# Fitting a nanobody to a DUF2508 protein

How does a binder grip a surface that is both greasy and charged? This site, on a DUF2508 domain-containing protein from Clostridiaceae, mixes hydrophobic helix side chains with acids, bases and loop backbone. Covering the greasy parts releases ordered water, but burying a polar group without a partner costs energy.

The target sequence: MNKNRILNILFENVKYTNEQREILDELERAKLEWKIASEYFEQVNEPELIDYAIYKEETAKAKFMHYLSKAKEKDIEIDYKYCLNRFSS

The starting nanobody: QVKLEESGGGLVQAGRSLRLSCAASEHISSLYSMGWFRQAPGKERESVAVILISIGALSYADSVKGRFTISRDNAKKTLYLQMNSLKPEDTAVYYCAAIRPSDPNKLSWGQGTQVTVSS

Structure prediction before any mutation:
């Protein structure tokens, strides 16, 4: 809730419900987690860590896709070109 | 502070279209959010359309839904507002705004571009 002041300024006339705001917060966190896991995978070179890196990335991606699905259910409009690119916005 | 420069305003007939541009001094991908605001004579400034940059979430004021589209071109560091089916009540000065994640208590504003819609 601590970034709600920024969101309130920006969303004064373009409102999200409390439920939508919670989904957006979780989606942002999940995208960041997916990015971090992908960066770890790209940097790992040790054979014994590759499977671990793959599972971490798959887990993060699944969480992201879960919250993306919830955003769609709750009518949050998303520009998927940017949303689905975990390395860039 | 992000420097923002709007362009594309003008005088148009109702029913016609305009596209506004906002050039940013920084890469859009480094920002928390960007948006378009407007201020009509005698009224308070109001948000029109907003993007949450990291996830690409879009939101619009009810009065412009279906007519206005916010978009961006990261390579050109430019935010757009496509305004279709313009109405006289859309007459206002349109402002671009941005927030950095590093300075979340401060909106950066452009100087504004006038849009006038005649009957």
């Amino acid at each position: 809730m601590n970034k709600n002041r920024i969101l309130n300024i920006l969303f004064e006339n373009v409102k999200y419900t409390n439920e939508q705001r919670e989904i957006l917060d979780e989606l942002e966190r999940a995208k960041l987690e997916w990015k971090i896991a992908s960066e770890y995978f790209e940097q790992v070179n040790e054979p014994e860590l590759i499977d671990y890196a793959i599972y971490k990335e798959e887990t993060a991606k699944a969480k992201f896709m879960h919250y993306l699905s919830k955003a769609k259910e709750k009518d949050i409009e998303i520009d998927y070109k940017y949303c689905l690119n975990r390395f860039s916005s | 502070q992000v420097k923002l420069e709007e362009s594309g305003g003008g005088l148009v007939q109702a029913g016609r279209s305009l596209r506004l541009s906002c050039a940013a001094s920084e890469h859009i991908s480094s920002l928390y959010s960007m948006g378009w605001f407007r201020q009509a004579p005698g009224k308070e400034r109001e948000s029109v359309a907003v993007i949450l940059i990291s996830i690409g979430a879009l939101s619009y004021a009810d009065s412009v839904k279906g007519r206005f589209t916010i978009s961006r071109d990261n390579a050109k560091k430019t935010l757009y507002l496509q305004m279709n089916s313009l109405k006289p009540e859309d007459t206002a000065v349109y402002y671009c705004a941005a927030i950095r994640p590093s300075d979340p208590n401060k909106l950066s504003w452009g100087q504004g571009t006038q849009v006038t819609v005649s009957s």

Numbering is sequential along each chain, with no antibody scheme, and every swap is in the binder. All structures and outcomes here come from computational predictions of the interface, not from measurement.

## A57S/L107F

Does A57S/L107F tend to improve or spoil binding? It is predicted to spoil it badly, so the start remains the running best. Ala57 in CDR2 lies near target Tyr16, Leu24 and Ile76 to Ile78, while Leu107 in CDR3 rests against target Ile9 and Leu10. Both replacements are larger and might crowd the site, but the mutant cannot be placed reliably enough to tell.

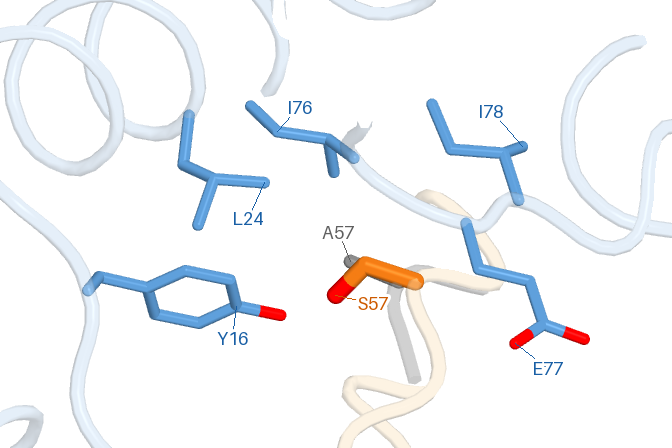
A57S beside target Tyr16, Leu24 and Ile76 to Ile78, with the old side chain gray, the new one orange and target residues blue. These views use one predicted model apiece and draw its polar contacts as dashes; some don't hold up in repeat predictions, and the text doesn't count them.

## S29E/L58N

What would you expect S29E/L58N to do to binding strength? Probably weaken it, the prediction says, and we leave it behind. In CDR1, Glu29 only grazes target Ser89, which Ser29 lay against. In CDR2, Asn58 keeps leucine's backbone pairing with target Glu77 but loses its hydrogen bond to Tyr16. Either change could loosen the fit.

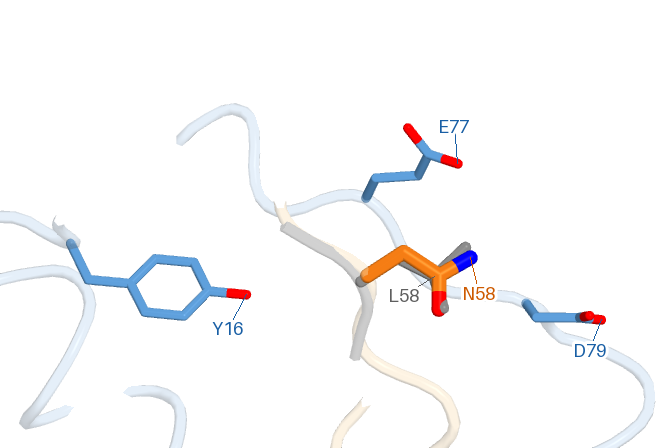
L58N with target Tyr16, Glu77 and Asp79.

## S29A/I55L

Does S29A/I55L make a better or a worse binder? A worse one by prediction, so the start stays. Ala29 has little hold on target Ser89. In CDR2, Ile55 spans target Leu24, Leu27, Glu28 and Lys31, whereas Leu55 keeps only Leu27 and Glu28. Leucine is the same size but branches differently, so shape may matter, though the paired swap clouds that inference.

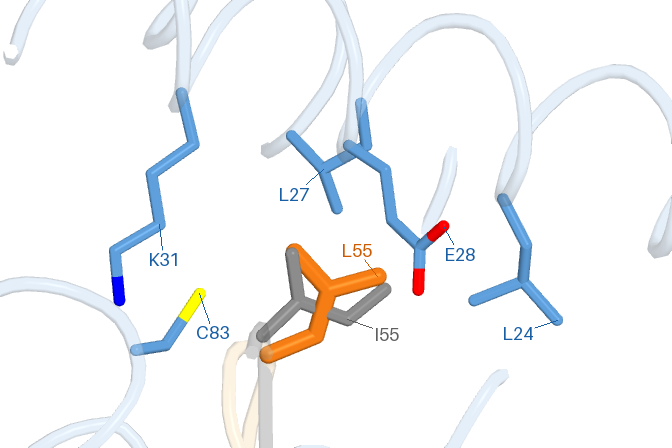
I55L with target Leu24, Leu27, Glu28 and Lys31.

## I53F/A57K

Will I53F/A57K help binding or harm it? The predicted harm is severe, and both swaps are dropped. These CDR2 positions start with only glancing contacts, Ile53 to target Ser89 and Ala57 to the patch around target Tyr16. The mutant has no dependable modelled arrangement. Both swaps tried at 57 add bulk and polarity, which hints at a tight spot, but neither comes alone.

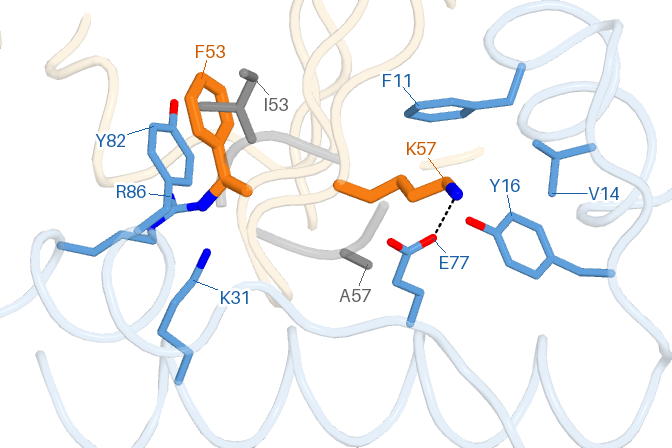
I53F/A57K with target Phe11, Tyr16, Lys31, Glu77 and Tyr82.

## Y32R/P104L

How should Y32R/P104L affect the strength of binding? It is predicted to strengthen it, and this mutant becomes the running best. Tyr32 in CDR1 lies against target Ile6 and Leu7. Arg32 keeps Ile6, hydrogen-bonds to its backbone and adds a salt bridge to target Glu28. In CDR3, Leu104 gives up proline's contact with Ile6 and merely skims nearby residues. The new charge pair is a plausible benefit, though the swaps cannot be separated.

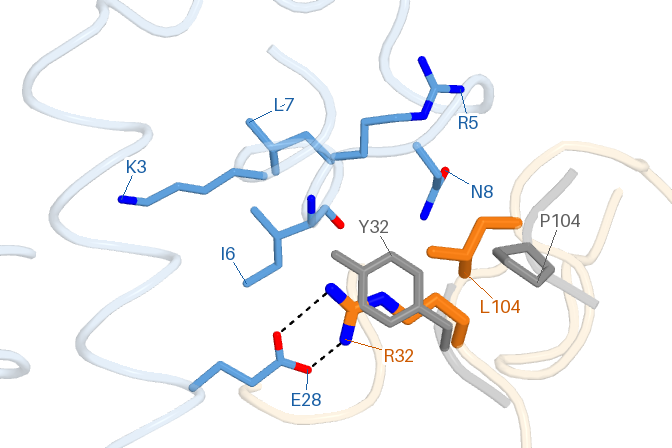
Y32R/P104L with target Arg5, Ile6, Leu7, Asn8 and Glu28.

## L52R/S59W

Is the binder better or worse with L52R/S59W? Better, as modelled, and both CDR2 swaps join the running best. Position 52 trades greasy contact with target Ile6 and Phe11 for salt bridges to Asp25 and Glu28. Where Ser59 touched target Val14, tryptophan lies along Lys15 and Tyr16 and hydrogen-bonds to the Lys15 backbone. Charge pairing and broader coverage could each contribute.

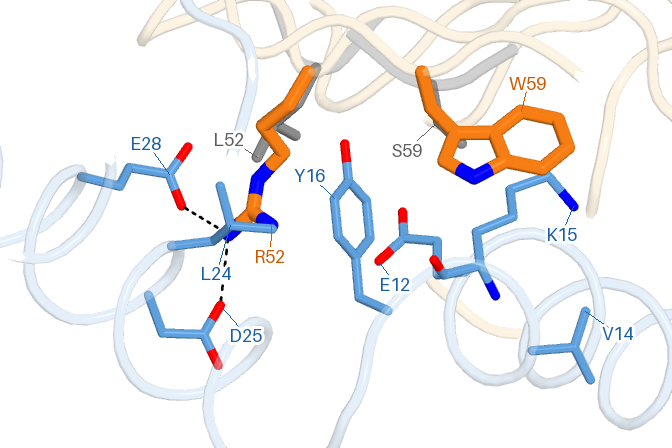
L52R/S59W with target Val14, Lys15, Tyr16, Asp25 and Glu28.

## I55V

Does I55V tend to improve binding or spoil it? It spoils predicted binding sharply, so Ile55 stays. Valine is just one carbon shorter, yet it loses target Leu24 and Lys31, keeping Leu27 and Glu28. Binder Trp59 also slips off target Tyr16. This swap comes alone, so it is good evidence that isoleucine's full shape helps seat CDR2 on the helix.

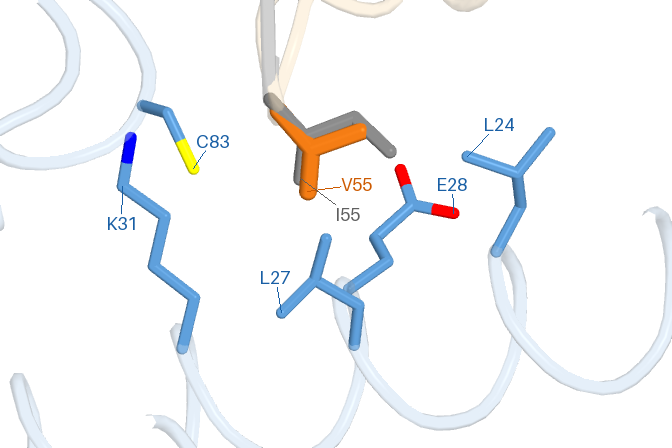
I55V with target Leu24, Leu27, Glu28 and Lys31.

## S29D/W59S

What might S29D/W59S do to binding strength? Weaken it greatly, by prediction, and neither swap is kept. Ser59 still touches target Lys15 but lacks tryptophan's hydrogen bond and its contact with Tyr16. Asp29, like serine, only skirts the end of the target chain, while binder Arg72 and Asn74 lose hydrogen bonds to target Ser89. We cannot simply blame the missing ring, since a negative charge arrives with it.

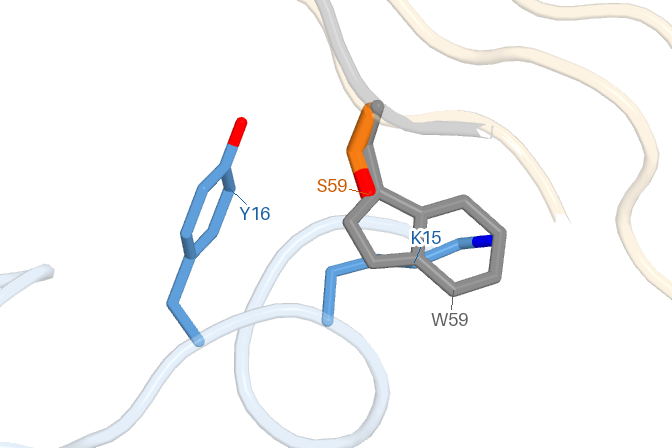
W59S with target Lys15 and Tyr16.

## I55P/I99F

Do we get a better or a worse binder from I55P/I99F? A far worse one is predicted, and the running best holds. In CDR3, Phe99 reaches target Phe11 and Glu12, where Ile99 had no consistent partner. Pro55, however, keeps only target Leu24 and Leu27, and neighbouring Ser54 loses its hydrogen bonds to target Glu28 and Lys31. Proline's constrained backbone may distort the loop.

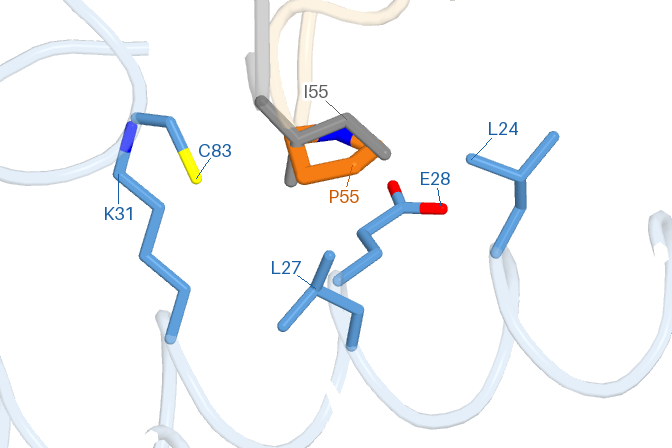
I55P with target Leu24, Leu27, Glu28 and Lys31.

## L107A

Should L107A improve binding or spoil it? The prediction is an improvement, and Ala107 enters the running best. Leu107 rests on target Phe11, while alanine only brushes Ile6 and Leu10. Elsewhere in CDR3, Leu104 gains backbone pairing with target Leu7, and Asn105 a hydrogen bond to the backbone of target Arg5. Removing bulk apparently lets the loop settle against the start of the target chain.

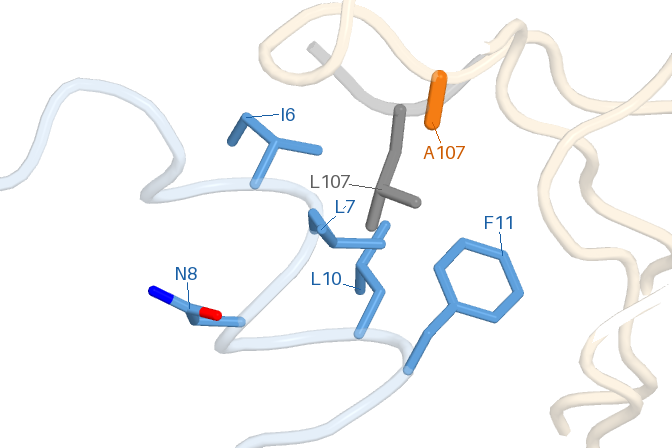
L107A with target Ile6, Leu7, Leu10 and Phe11.

## I55T/L104I

What do you expect of binding strength after I55T/L104I? A steep predicted fall, so we discard the pair. Thr55, shorter and more polar than isoleucine, loses target Leu24 and Lys31, as valine does. Ile104 still touches target Leu7 but gives up the backbone pairing and the contact with Asn4. Both loops seem to lose part of their grip.

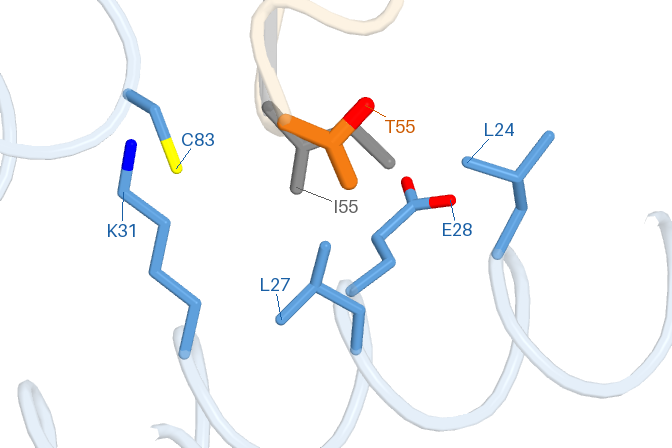
I55T with target Leu24, Leu27, Glu28 and Lys31.

## R32K/N105R

Does R32K/N105R leave us a better or a worse binder? Worse, as computed, and it is set aside. Arg32 by now touches target Leu7 and pairs with Glu12, whereas Lys32 pairs with Glu28 and leaves Leu7. Asn105 hydrogen-bonds to the backbone of target Lys3, Arg5 and Ile6, but Arg105 simply leans on Ile6. A compact amide may suit that backbone better, although either swap could be responsible.

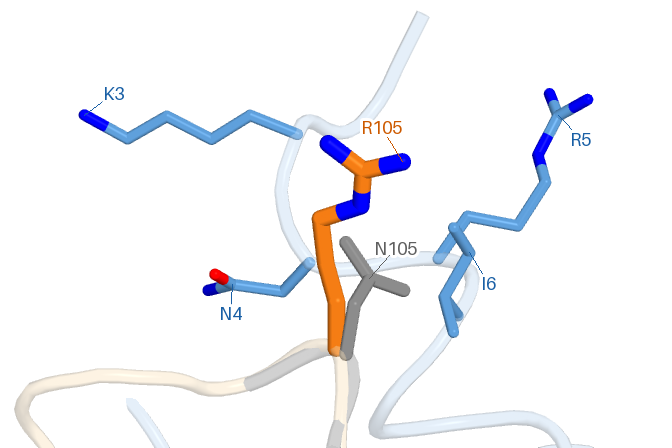
N105R with target Lys3, Asn4, Arg5 and Ile6.

## G56S/W59S

Does G56S/W59S tend to help or hurt? Neither, it seems: predicted binding is about the same, and the running best is unchanged. In CDR2, Ser56 preserves glycine's backbone pairing with target Asp79 and adds contact with it. Ser59 loses tryptophan's hydrogen bond but here touches both target Lys15 and Tyr16. So tryptophan looks dispensable in this setting, which casts suspicion on Asp29 in S29D/W59S, unless Ser56 is compensating.

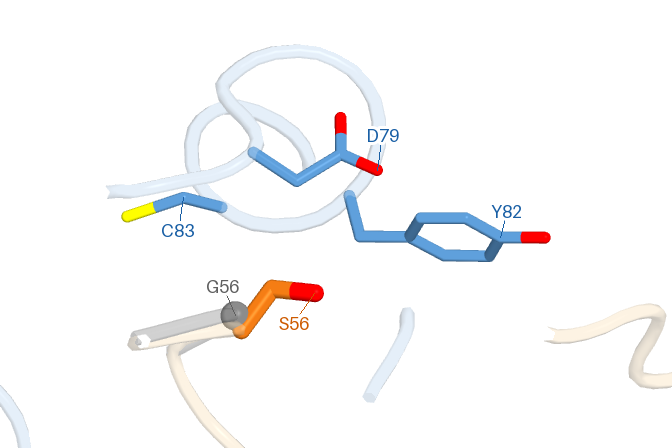
G56S with target Asp79, Tyr82 and Cys83.

## N105L

What, if anything, will N105L do to binding strength? Probably weaken it, according to the model, so Asn105 stays. Leucine is similar in size, but its side chain cannot hydrogen-bond. The bonds to the backbone of target Lys3, Arg5 and Ile6 vanish, leaving faint contact with Leu7 and Asn8. Together with the arginine mutant, this lone swap suggests that the position needs a short polar group.

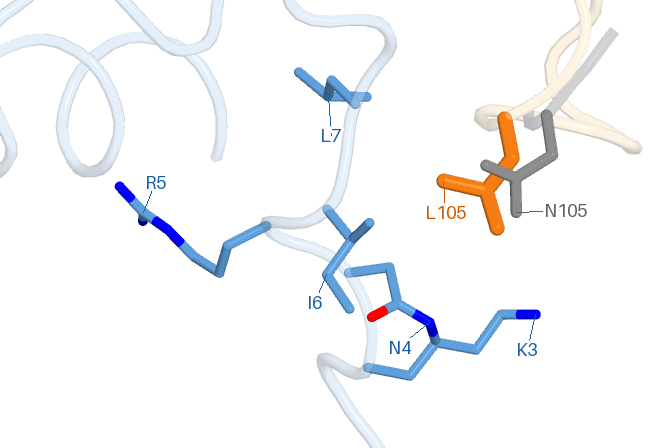
N105L with target Lys3 to Leu7.

## S29D/I99T

Better binder or worse with S29D/I99T? Much worse by prediction, and we keep neither. Ile99 now covers target Leu7 and Phe11, and the smaller Thr99 retains only Phe11. Asp29 gains a backbone hydrogen bond to target Ser89, but binder Ser47 and Val50 lose target Lys15. Lost hydrophobic cover may matter, and Asp29 is again suspect, though its own contacts do not explain a loss.

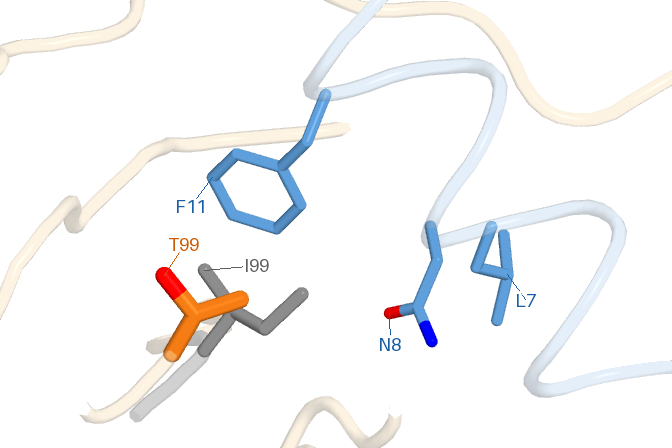
I99T with target Leu7, Asn8 and Phe11.

## G56K

Is G56K likely to improve or spoil binding? It is predicted to spoil it, so glycine remains. Lys56 keeps the backbone pairing with target Asp79, adds a salt bridge to it and touches Tyr82. Yet binder Leu58 loses its hydrogen bond to target Tyr16 and its contact with Asp79. Since serine appears tolerated here, the long side chain may be displacing its neighbours.

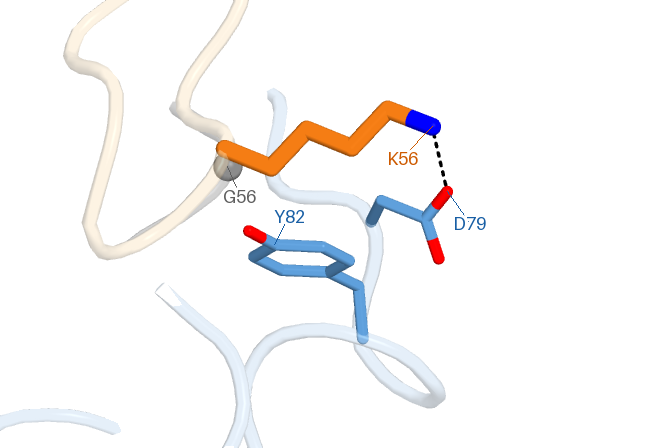
G56K with target Asp79 and Tyr82.

## R52W/S54R

Where would you expect R52W/S54R to take binding strength? Far down, in the prediction, so the running best stands. Arg52 touches target Leu24 and bridges to Glu12, Asp25 and Glu28. Trp52 exchanges those salt bridges for contact with Phe11 and Tyr16. Next along CDR2, Arg54 turns serine's hydrogen bond with target Glu28 into a salt bridge, but binder Arg32 loses target Leu7 and Glu12. Relocating the positive charge probably fails to replace the network around Arg52.

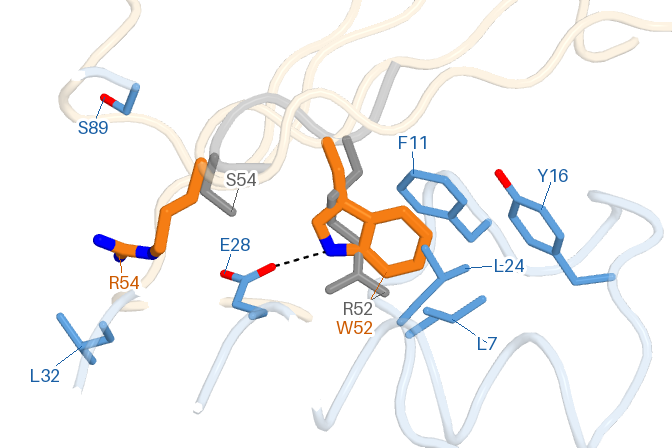
R52W/S54R with target Phe11, Tyr16, Leu24, Glu28 and Leu32.

## A97I/L104A

Does A97I/L104A yield a better or a worse binder? A much worse one, as modelled, and it is not carried forward. In CDR3, Ala97 just reaches target Phe11, while Ile97 finds no lasting partner. Ala104 loses leucine's hold on target Asn4 and Leu7, including the backbone pairing. Binder Ser33 and Phe37 also leave target Phe11, so crowding at 97, lost anchoring at 104, or both may shift the interface.

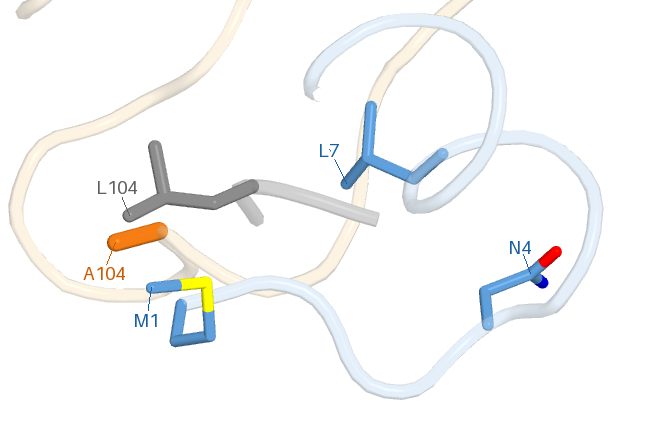
L104A with target Met1, Asn4 and Leu7.

## What this target wants

The best design overall carries Y32R/L52R/S59W/P104L/L107A. Its interface is modelled with confidence, and it is predicted to bind far better than the start.

Its sequence: QVKLEESGGGLVQAGRSLRLSCAASEHISSLRSMGWFRQAPGKERESVAVIRISIGALWYADSVKGRFTISRDNAKKTLYLQMNSLKPEDTAVYYCAAIRPSDLNKASWGQGTQVTVSS

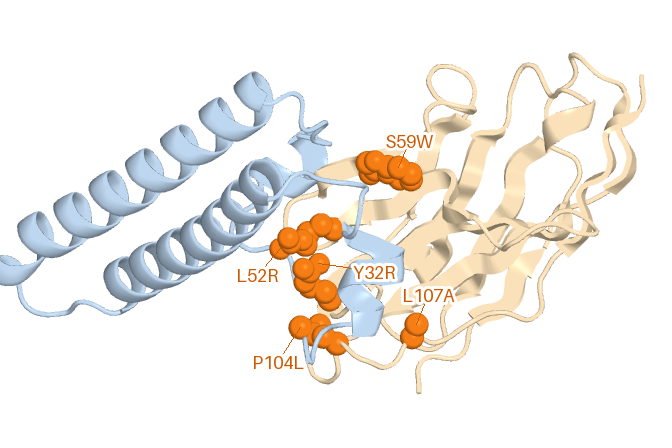
The whole final complex, with the target pale blue, the binder pale orange and side chains that differ from the start as orange spheres.

In CDR2, the predictions favor isoleucine at 55, spanning the target helix from Leu24 to Lys31, with serine at 54 hydrogen-bonding beside it. They favor arginine at 52, and in CDR1 at 32, facing the target's cluster of Glu12, Asp25 and Glu28. A small residue at 56, together with Leu58, preserves backbone pairing with target Asp79 and Glu77. Trp59 covers target Lys15 and Tyr16, though serine can serve alongside Ser56.

In CDR3, they favor leucine at 104 against target Leu7, asparagine at 105 for the nearby target backbone, and a small side chain at 107. Binder Ile99, Phe37 and Val50 supply hydrophobic cover over target Leu7, Leu10 and Phe11.

The clearest things to avoid are shortening Ile55, making 105 greasy, and putting lysine at 56 or leucine back at 107. Acids at 29 and larger residues at 57 or 97 also look unfavorable, but only on the evidence of paired swaps. Throughout, the predictions favor side chains that leave their neighbours well seated, even over ones that add a contact of their own.